The target is a plasmid partitioning/stability family protein from Enterobacteriaceae, possibly a single domain of it.

Target sequence: MSDENKSRRCSFELFPDERTGDKIADKLIANEKLKERGRFMRAMLVTGAAFAAIDKRLPLLISELLTENTTLDDINKVISSVISGSFSVENNL

The site is mostly helical, with a long hydrophobic surface bordered by a charged patch and a loop. The binder is a 64-residue minibinder with two helices joined by a long loop.

Starting design: MSPIELFREAARDAEELLRNRPGEEEEDEDDESLGLAEKDPAARVTRFLRAMLLFNRSMAARLA

Backbone model:
């Protein structure tokens, strides 16, 4: 069965007072530029999907390290560890 | 869809969003910062979008 032309409505809640990553995302989204808000959220979601396509653990690992002081280098280190297999659990005897 | 195509798509969206923010295009800063500590909300989004654009392009190039 193929669903090629259907849109998918996605909804979720952010808890800015409970999670640092949610607070950061909320701050970025709350300064909406009206019609651009949906495109912005979709761009962030697609970036997360790209990480998941590399390794399903990447979106969660990146979301857990995120703070207001996180740099691209911090993110690149996590990505490199996963890609190189340094973060793999298959051989953690 | 391949991660290469996904990163290219996200980069295109970020680029388009940046085009819609002309009053906030200041000097380019290459500090690997995501801009998340920026106090001005509009500047924060602009810096994040620029970082996002460059990062997604870099990822697509690395994987290609």

Binder helix 1 runs from target A53 and I54 to the charged patch at target E36, R39 and R42. Helix 2 covers target L28, F40, M44 and F51, and the binder's loop meets the target around E68 to L72. All structures and binding changes here are computed, not measured in the lab.

## Variant 1: E16W

Binder E16, in helix 1, forms a salt bridge with target R39. With E16W, the binder is predicted to bind the target far more tightly than the starting design.

W16 rests against target R39. Elsewhere, binder R21 gains a salt bridge with target E36, and binder L63 loses contact with target I54. A broad aromatic ring probably offers the arginine more than an exposed charge pair does. The mutation is carried forward.

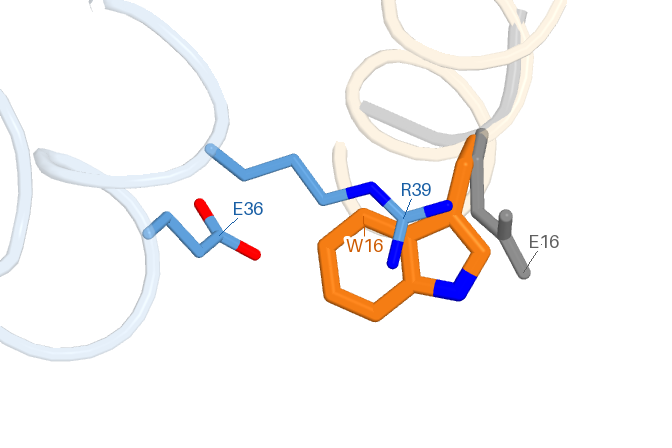
E16W beside target E36 and R39, with the old side chain in gray, the new one in orange and target residues in blue. Throughout, dashed lines are the polar contacts of just the one model drawn; the discussion ignores those that don't recur across predictions.

## Variant 2: F55L

Binder F55, in helix 2, touches target F51, L72 and I79. F55L on the binder: predicted binding is up against the best design so far.

Leucine keeps target F51 and L72 but gives up I79. Binder L34, A51 and M59 now reach target I75, L72 and F51, respectively, while binder R44 leaves target K27. The smaller side chain may let its neighbors settle closer. L55 stays, alongside W16.

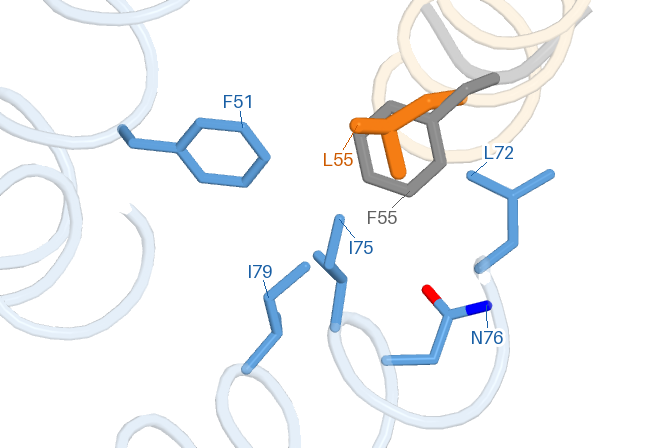
F55L with target F51, L72, I75, N76 and I79.

## Variant 3: F7K

Binder F7, in helix 1, lies against target A50, F51 and I54. The prediction for F7K is that it makes the binder bind much worse than the best design so far.

No reliable bound arrangement emerges. The likely cost is replacing a large nonpolar ring with a charge in a hydrophobic patch. F7 stays.

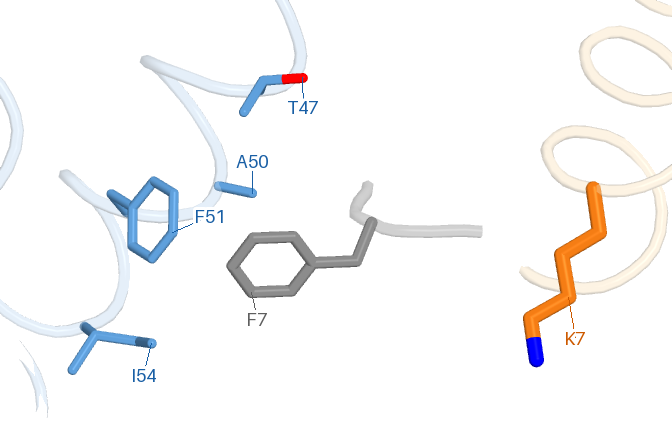
F7K laid onto the earlier design's pose, with target T47, A50, F51 and I54.

## Variant 4: P3W

Binder P3, near the start of helix 1, contacts target A53 and I54. As a variant of the best design so far, P3W is a far weaker binder in the prediction.

The binder cannot be placed with confidence, so contacts offer no explanation. Tryptophan may be too bulky for this end of the site. The mutation is dropped.

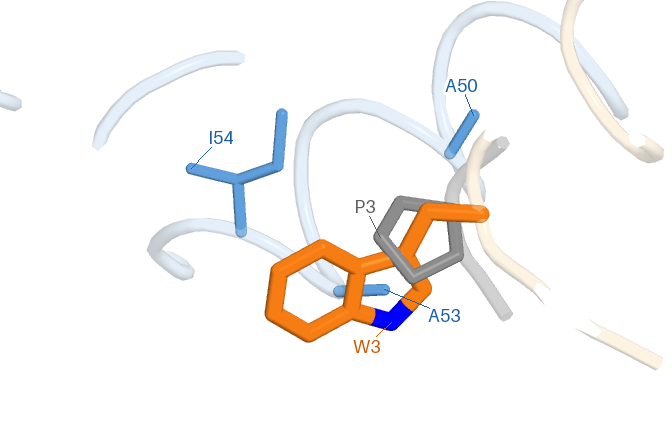
P3W with target A50, A53 and I54.

## Variant 5: A10M

Binder A10 points from helix 1 toward target V46 and T47. With A10M, the binder is expected to hold the target much less tightly than the best design so far.

The modelled complex is uncertain. Alanine sits close to the target helix, and a long methionine plausibly forces the helices apart. A10 is retained.

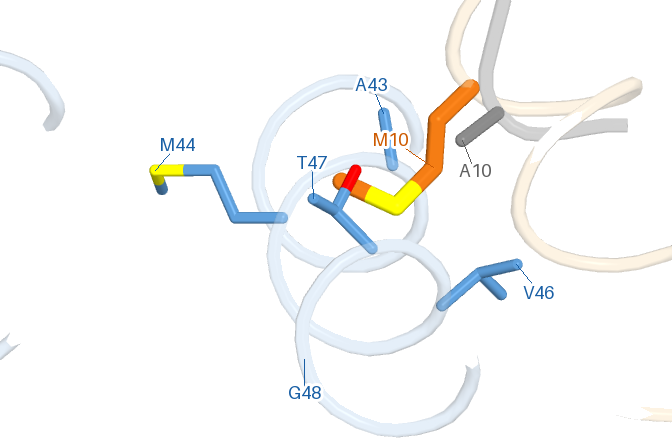
A10M laid onto the earlier design's pose, with target A43, M44, V46, T47 and G48.

## Variant 6: A37S

Binder A37, in the loop, shares a backbone-to-backbone hydrogen bond with target E68. A37S leaves computed binding about level with the best design so far.

Serine keeps that bond, and binder N20 gains one to target E36. A contact made through the backbone probably cares little which small side chain is attached. The mutation is not kept.

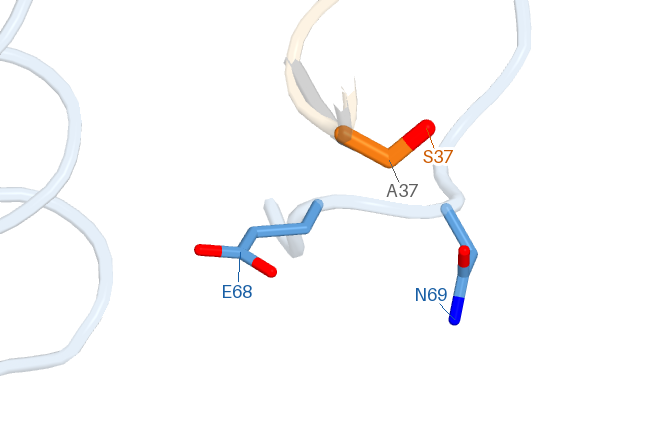
A37S with target E68 and N69.

## Variant 7: F48N

Binder F48, in helix 2, nestles among target L28, F40 and M44. F48N is predicted to make the binder bind far worse than the best design so far.

The variant has no dependable placement on the target. A small, polar asparagine presumably cannot fill the hydrophobic space that the ring occupies. F48 stays.

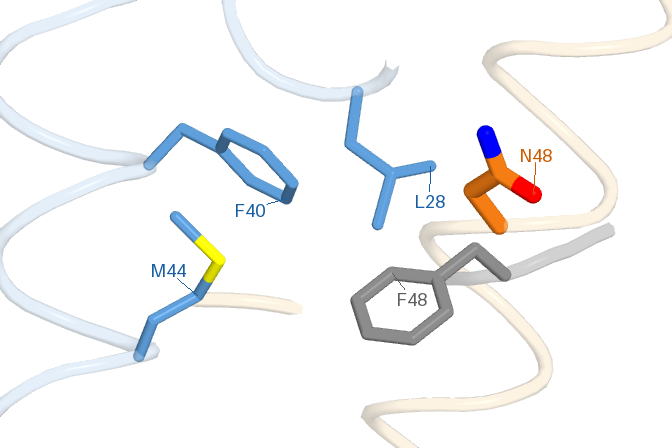
F48N with target L28, F40 and M44.

## Variant 8: A10S

The methyl group of binder A10 sits by target V46 and T47. As a variant of the best design so far, A10S is modelled as about equally effective.

Serine still touches target V46 and hydrogen-bonds to target T47 and the backbone of A43. Binder N20 gains a hydrogen bond to target E36, but binder D13 loses its salt bridge with target R39 and its contact with A43. Serine seems small enough to fit where methionine does not, with gains and losses that may cancel. A10 stays.

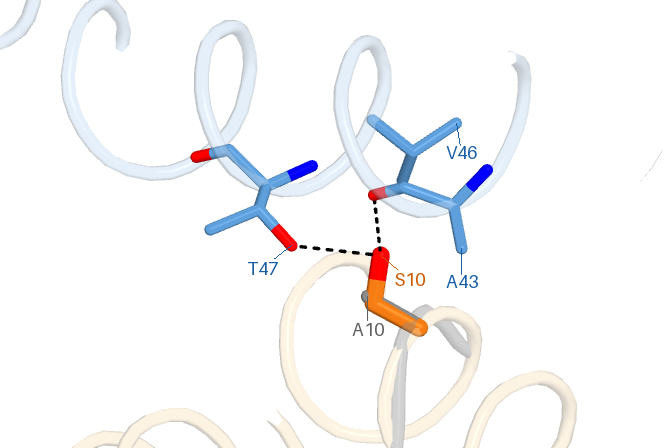
A10S with target A43, V46 and T47.

## Variant 9: N56G

Binder N56, in helix 2, leans on target T47 and hydrogen-bonds to it. With N56G, predicted binding is much weaker than for the best design so far.

No trustworthy complex results. Glycine removes the bonding side chain and tends to loosen helices, and either effect could be responsible. N56 is retained.

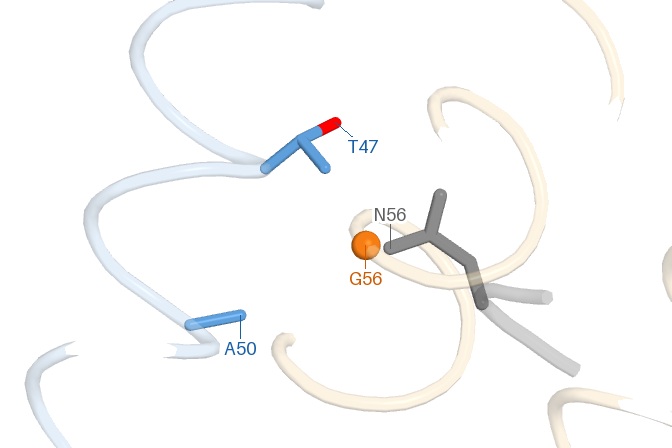
N56G with target T47 and A50.

## Variant 10: L17Y

Binder L17, late in helix 1, fits against target E36, R39 and F40. L17Y on the binder: computed binding is sharply down from the best design so far.

How this variant would dock is unresolved. Tyrosine's longer, rigid ring and polar tip may not fit a space that suits leucine. The mutation is dropped.

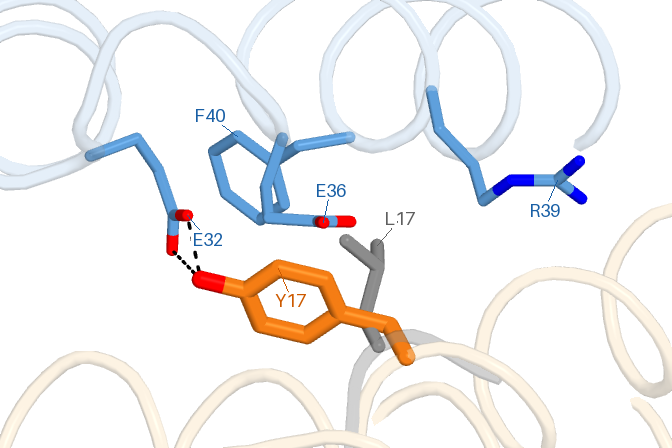
L17Y with target E32, E36, R39 and F40.

## Variant 11: A14I

Binder A14, in helix 1, has no consistent contact with the target. A14I makes the binder bind better than the best design so far, according to the prediction.

Isoleucine reaches target M44, while binder M52 loses contact with target A43. The larger nonpolar side chain probably fills space that alanine leaves empty. I14 is carried forward with W16 and L55.

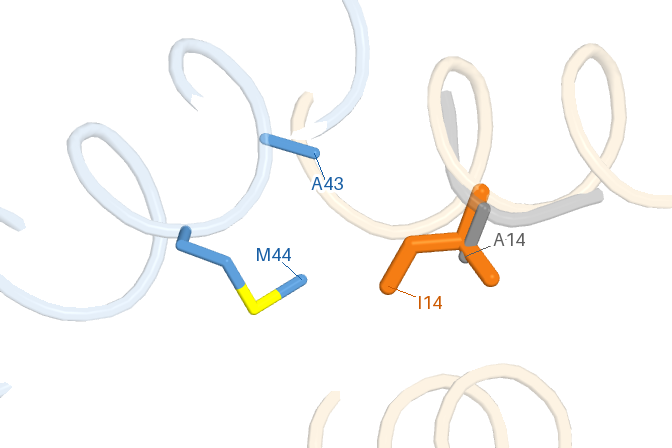
A14I with target A43 and M44.

## Variant 12: A51F

Binder A51, in helix 2, touches target L72. Relative to the best design so far, A51F is predicted to be a weaker binder.

The ring contacts target T71, L72 and I75. Binder L34 gains a backbone hydrogen bond with target T70 but loses target L72. Binder P41 and M52 pick up target N31 and T47, while binder A10 and D13 lose target T47 and A43, respectively. The added bulk may shift the binder enough to disturb packing as far away as helix 1. A51 stays.

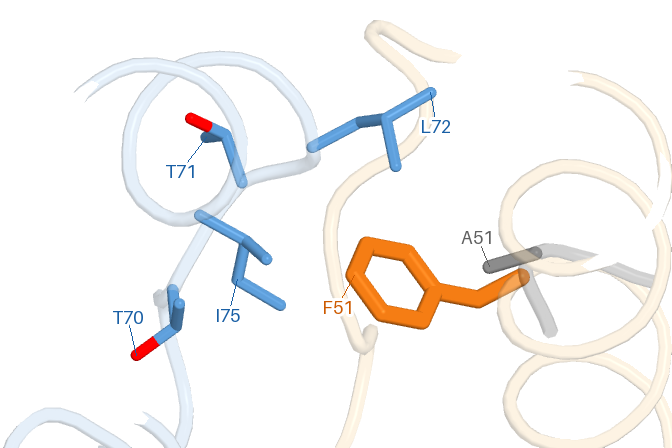
A51F with target T70, T71, L72 and I75.

## Variant 13: R21K

Binder R21, in the loop, forms salt bridges with target E32 and E36. With R21K, the binder is expected to bind about as tightly as the best design so far.

Lysine only grazes target E36, and binder V45 loses contact with target E32. The salt bridges therefore seem to add little, perhaps because water competes for them. The mutation is not kept.

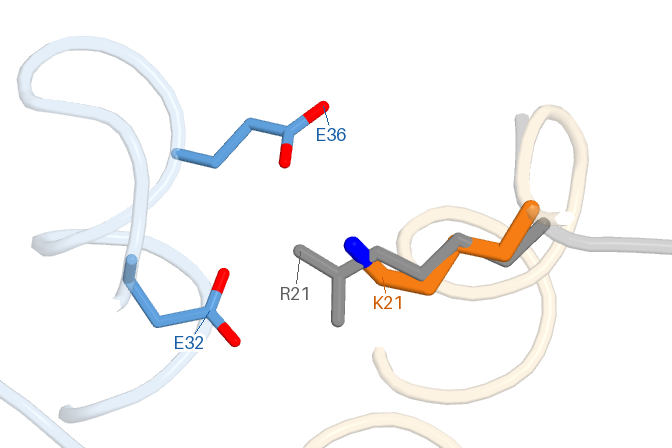
R21K with target E32 and E36.

## Variant 14: M52I

Binder M52, in helix 2, rests on target M44. M52I on the binder: modelled binding is essentially flat against the best design so far.

Isoleucine keeps that contact. Binder P41 gains target N31, and binder V45 loses target E32. Either hydrophobic side chain seems able to cover this spot. M52 stays.

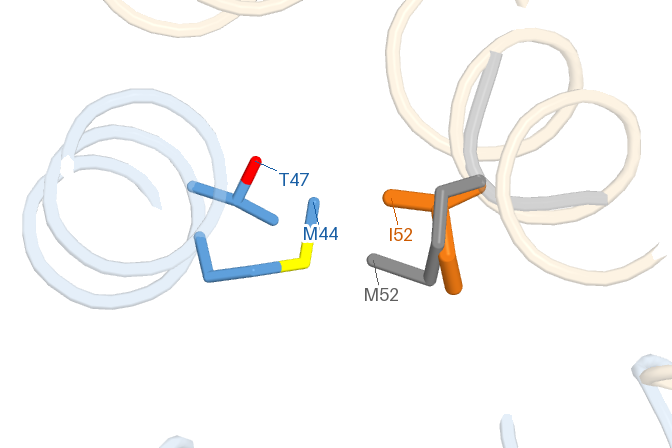
M52I with target M44 and T47.

## Variant 15: P3G

The ring of binder P3 meets target A53 and I54. P3G is predicted to make little difference to binding compared with the best design so far.

Glycine only brushes target A50 and A53. Losing the proline's packing at so little cost suggests that this position is not an anchor. P3 is retained.

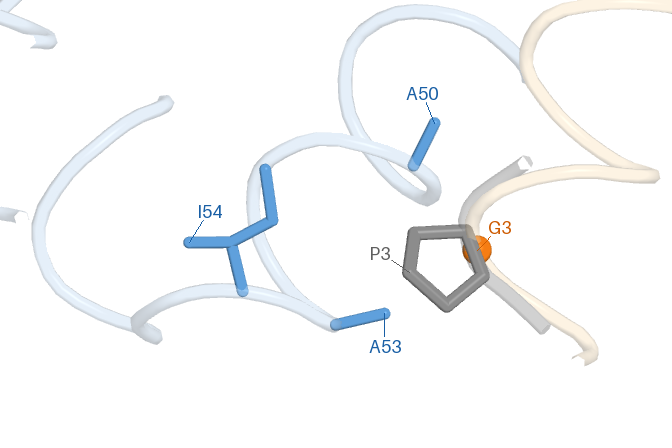
P3G with target A50, A53 and I54.

## Variant 16: N56H

Binder N56 hydrogen-bonds to target T47. As a variant of the best design so far, N56H is computed to be a comparable binder.

Histidine keeps the hydrogen bond and also lies against target T47. Binder A10 loses contact with that threonine, and binder P41 gains target N31. Set beside N56G, this suggests that the position needs a side chain able to bond to the threonine, though not necessarily asparagine. N56 stays.

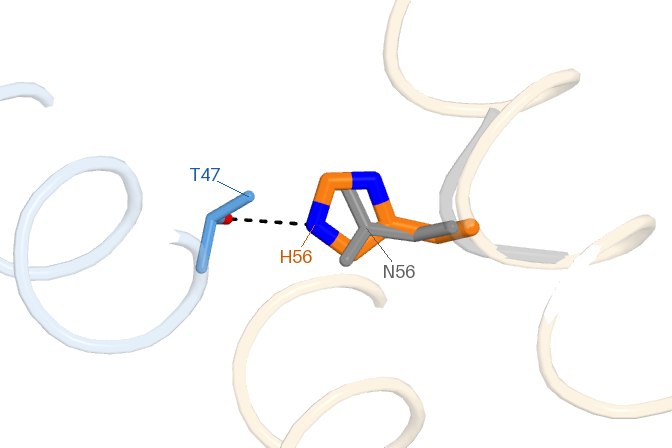
N56H with target T47.

## Variant 17: P3W

Binder P3 still contacts target A53 and I54, now in a design that includes I14. With P3W, the binder is predicted to bind less tightly than the best design so far.

Here tryptophan touches both target residues and hydrogen-bonds to the backbone of A53. These contacts do not explain the loss. Because glycine is tolerated and tryptophan fares poorly in both backgrounds, excess bulk is a likelier cause than the absence of proline. The mutation is dropped.

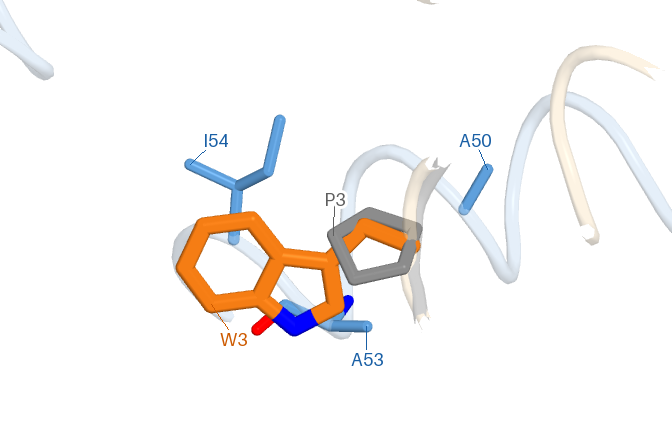
P3W with target A50, A53 and I54.

## Variant 18: W16Y

Binder W16, in helix 1, lies across target E36 and R39. W16Y leaves predicted binding roughly even with the best design so far.

Tyrosine keeps the contact with target R39 but not E36. An aromatic face against the arginine is probably what matters, and either ring supplies one. W16 stays.

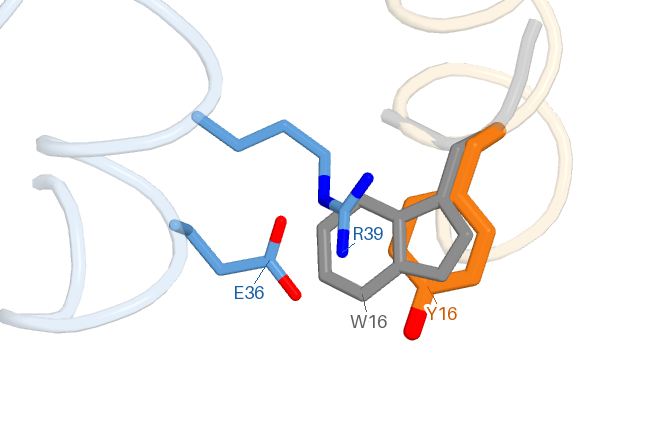
W16Y with target E36 and R39.

## The best design and what the target wants

The best design overall is variant 11, which combines A14I, E16W and F55L. It is predicted to bind far better than the starting design, and its interface is modelled with confidence.

Final design: MSPIELFREAARDIEWLLRNRPGEEEEDEDDESLGLAEKDPAARVTRFLRAMLLLNRSMAARLA

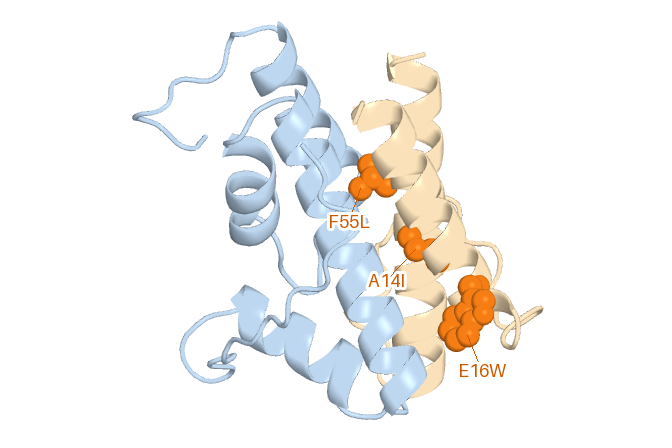
The whole final complex, with the target in pale blue, the binder in pale orange and side chains that differ from the start as orange spheres.

The predictions favor a closely fitted hydrophobic face spanning both binder helices. Its apparent anchors are binder F7 on target A50, F51 and I54, binder F48 on target L28, F40 and M44, and binder L17 beside target F40. They also favor isoleucine over alanine at binder position 14, reaching target M44, and leucine over phenylalanine at binder position 55, against target F51.

Around this core, the binder does best in the predictions with an aromatic ring at position 16 against target R39, a small residue at position 10, and a side chain at position 56 that can hydrogen-bond to target T47. Binder positions 21, 37 and 52 accept the conservative mutations tried, and position 3 accepts glycine.

The predictions argue against putting a charged or small polar residue in place of binder F7 or F48, and against glycine at position 56. They also disfavor the bulkier side chains tried at binder positions 3, 10, 17 and 51, even where these add contacts. Extra size appears to help only where the target leaves room for it.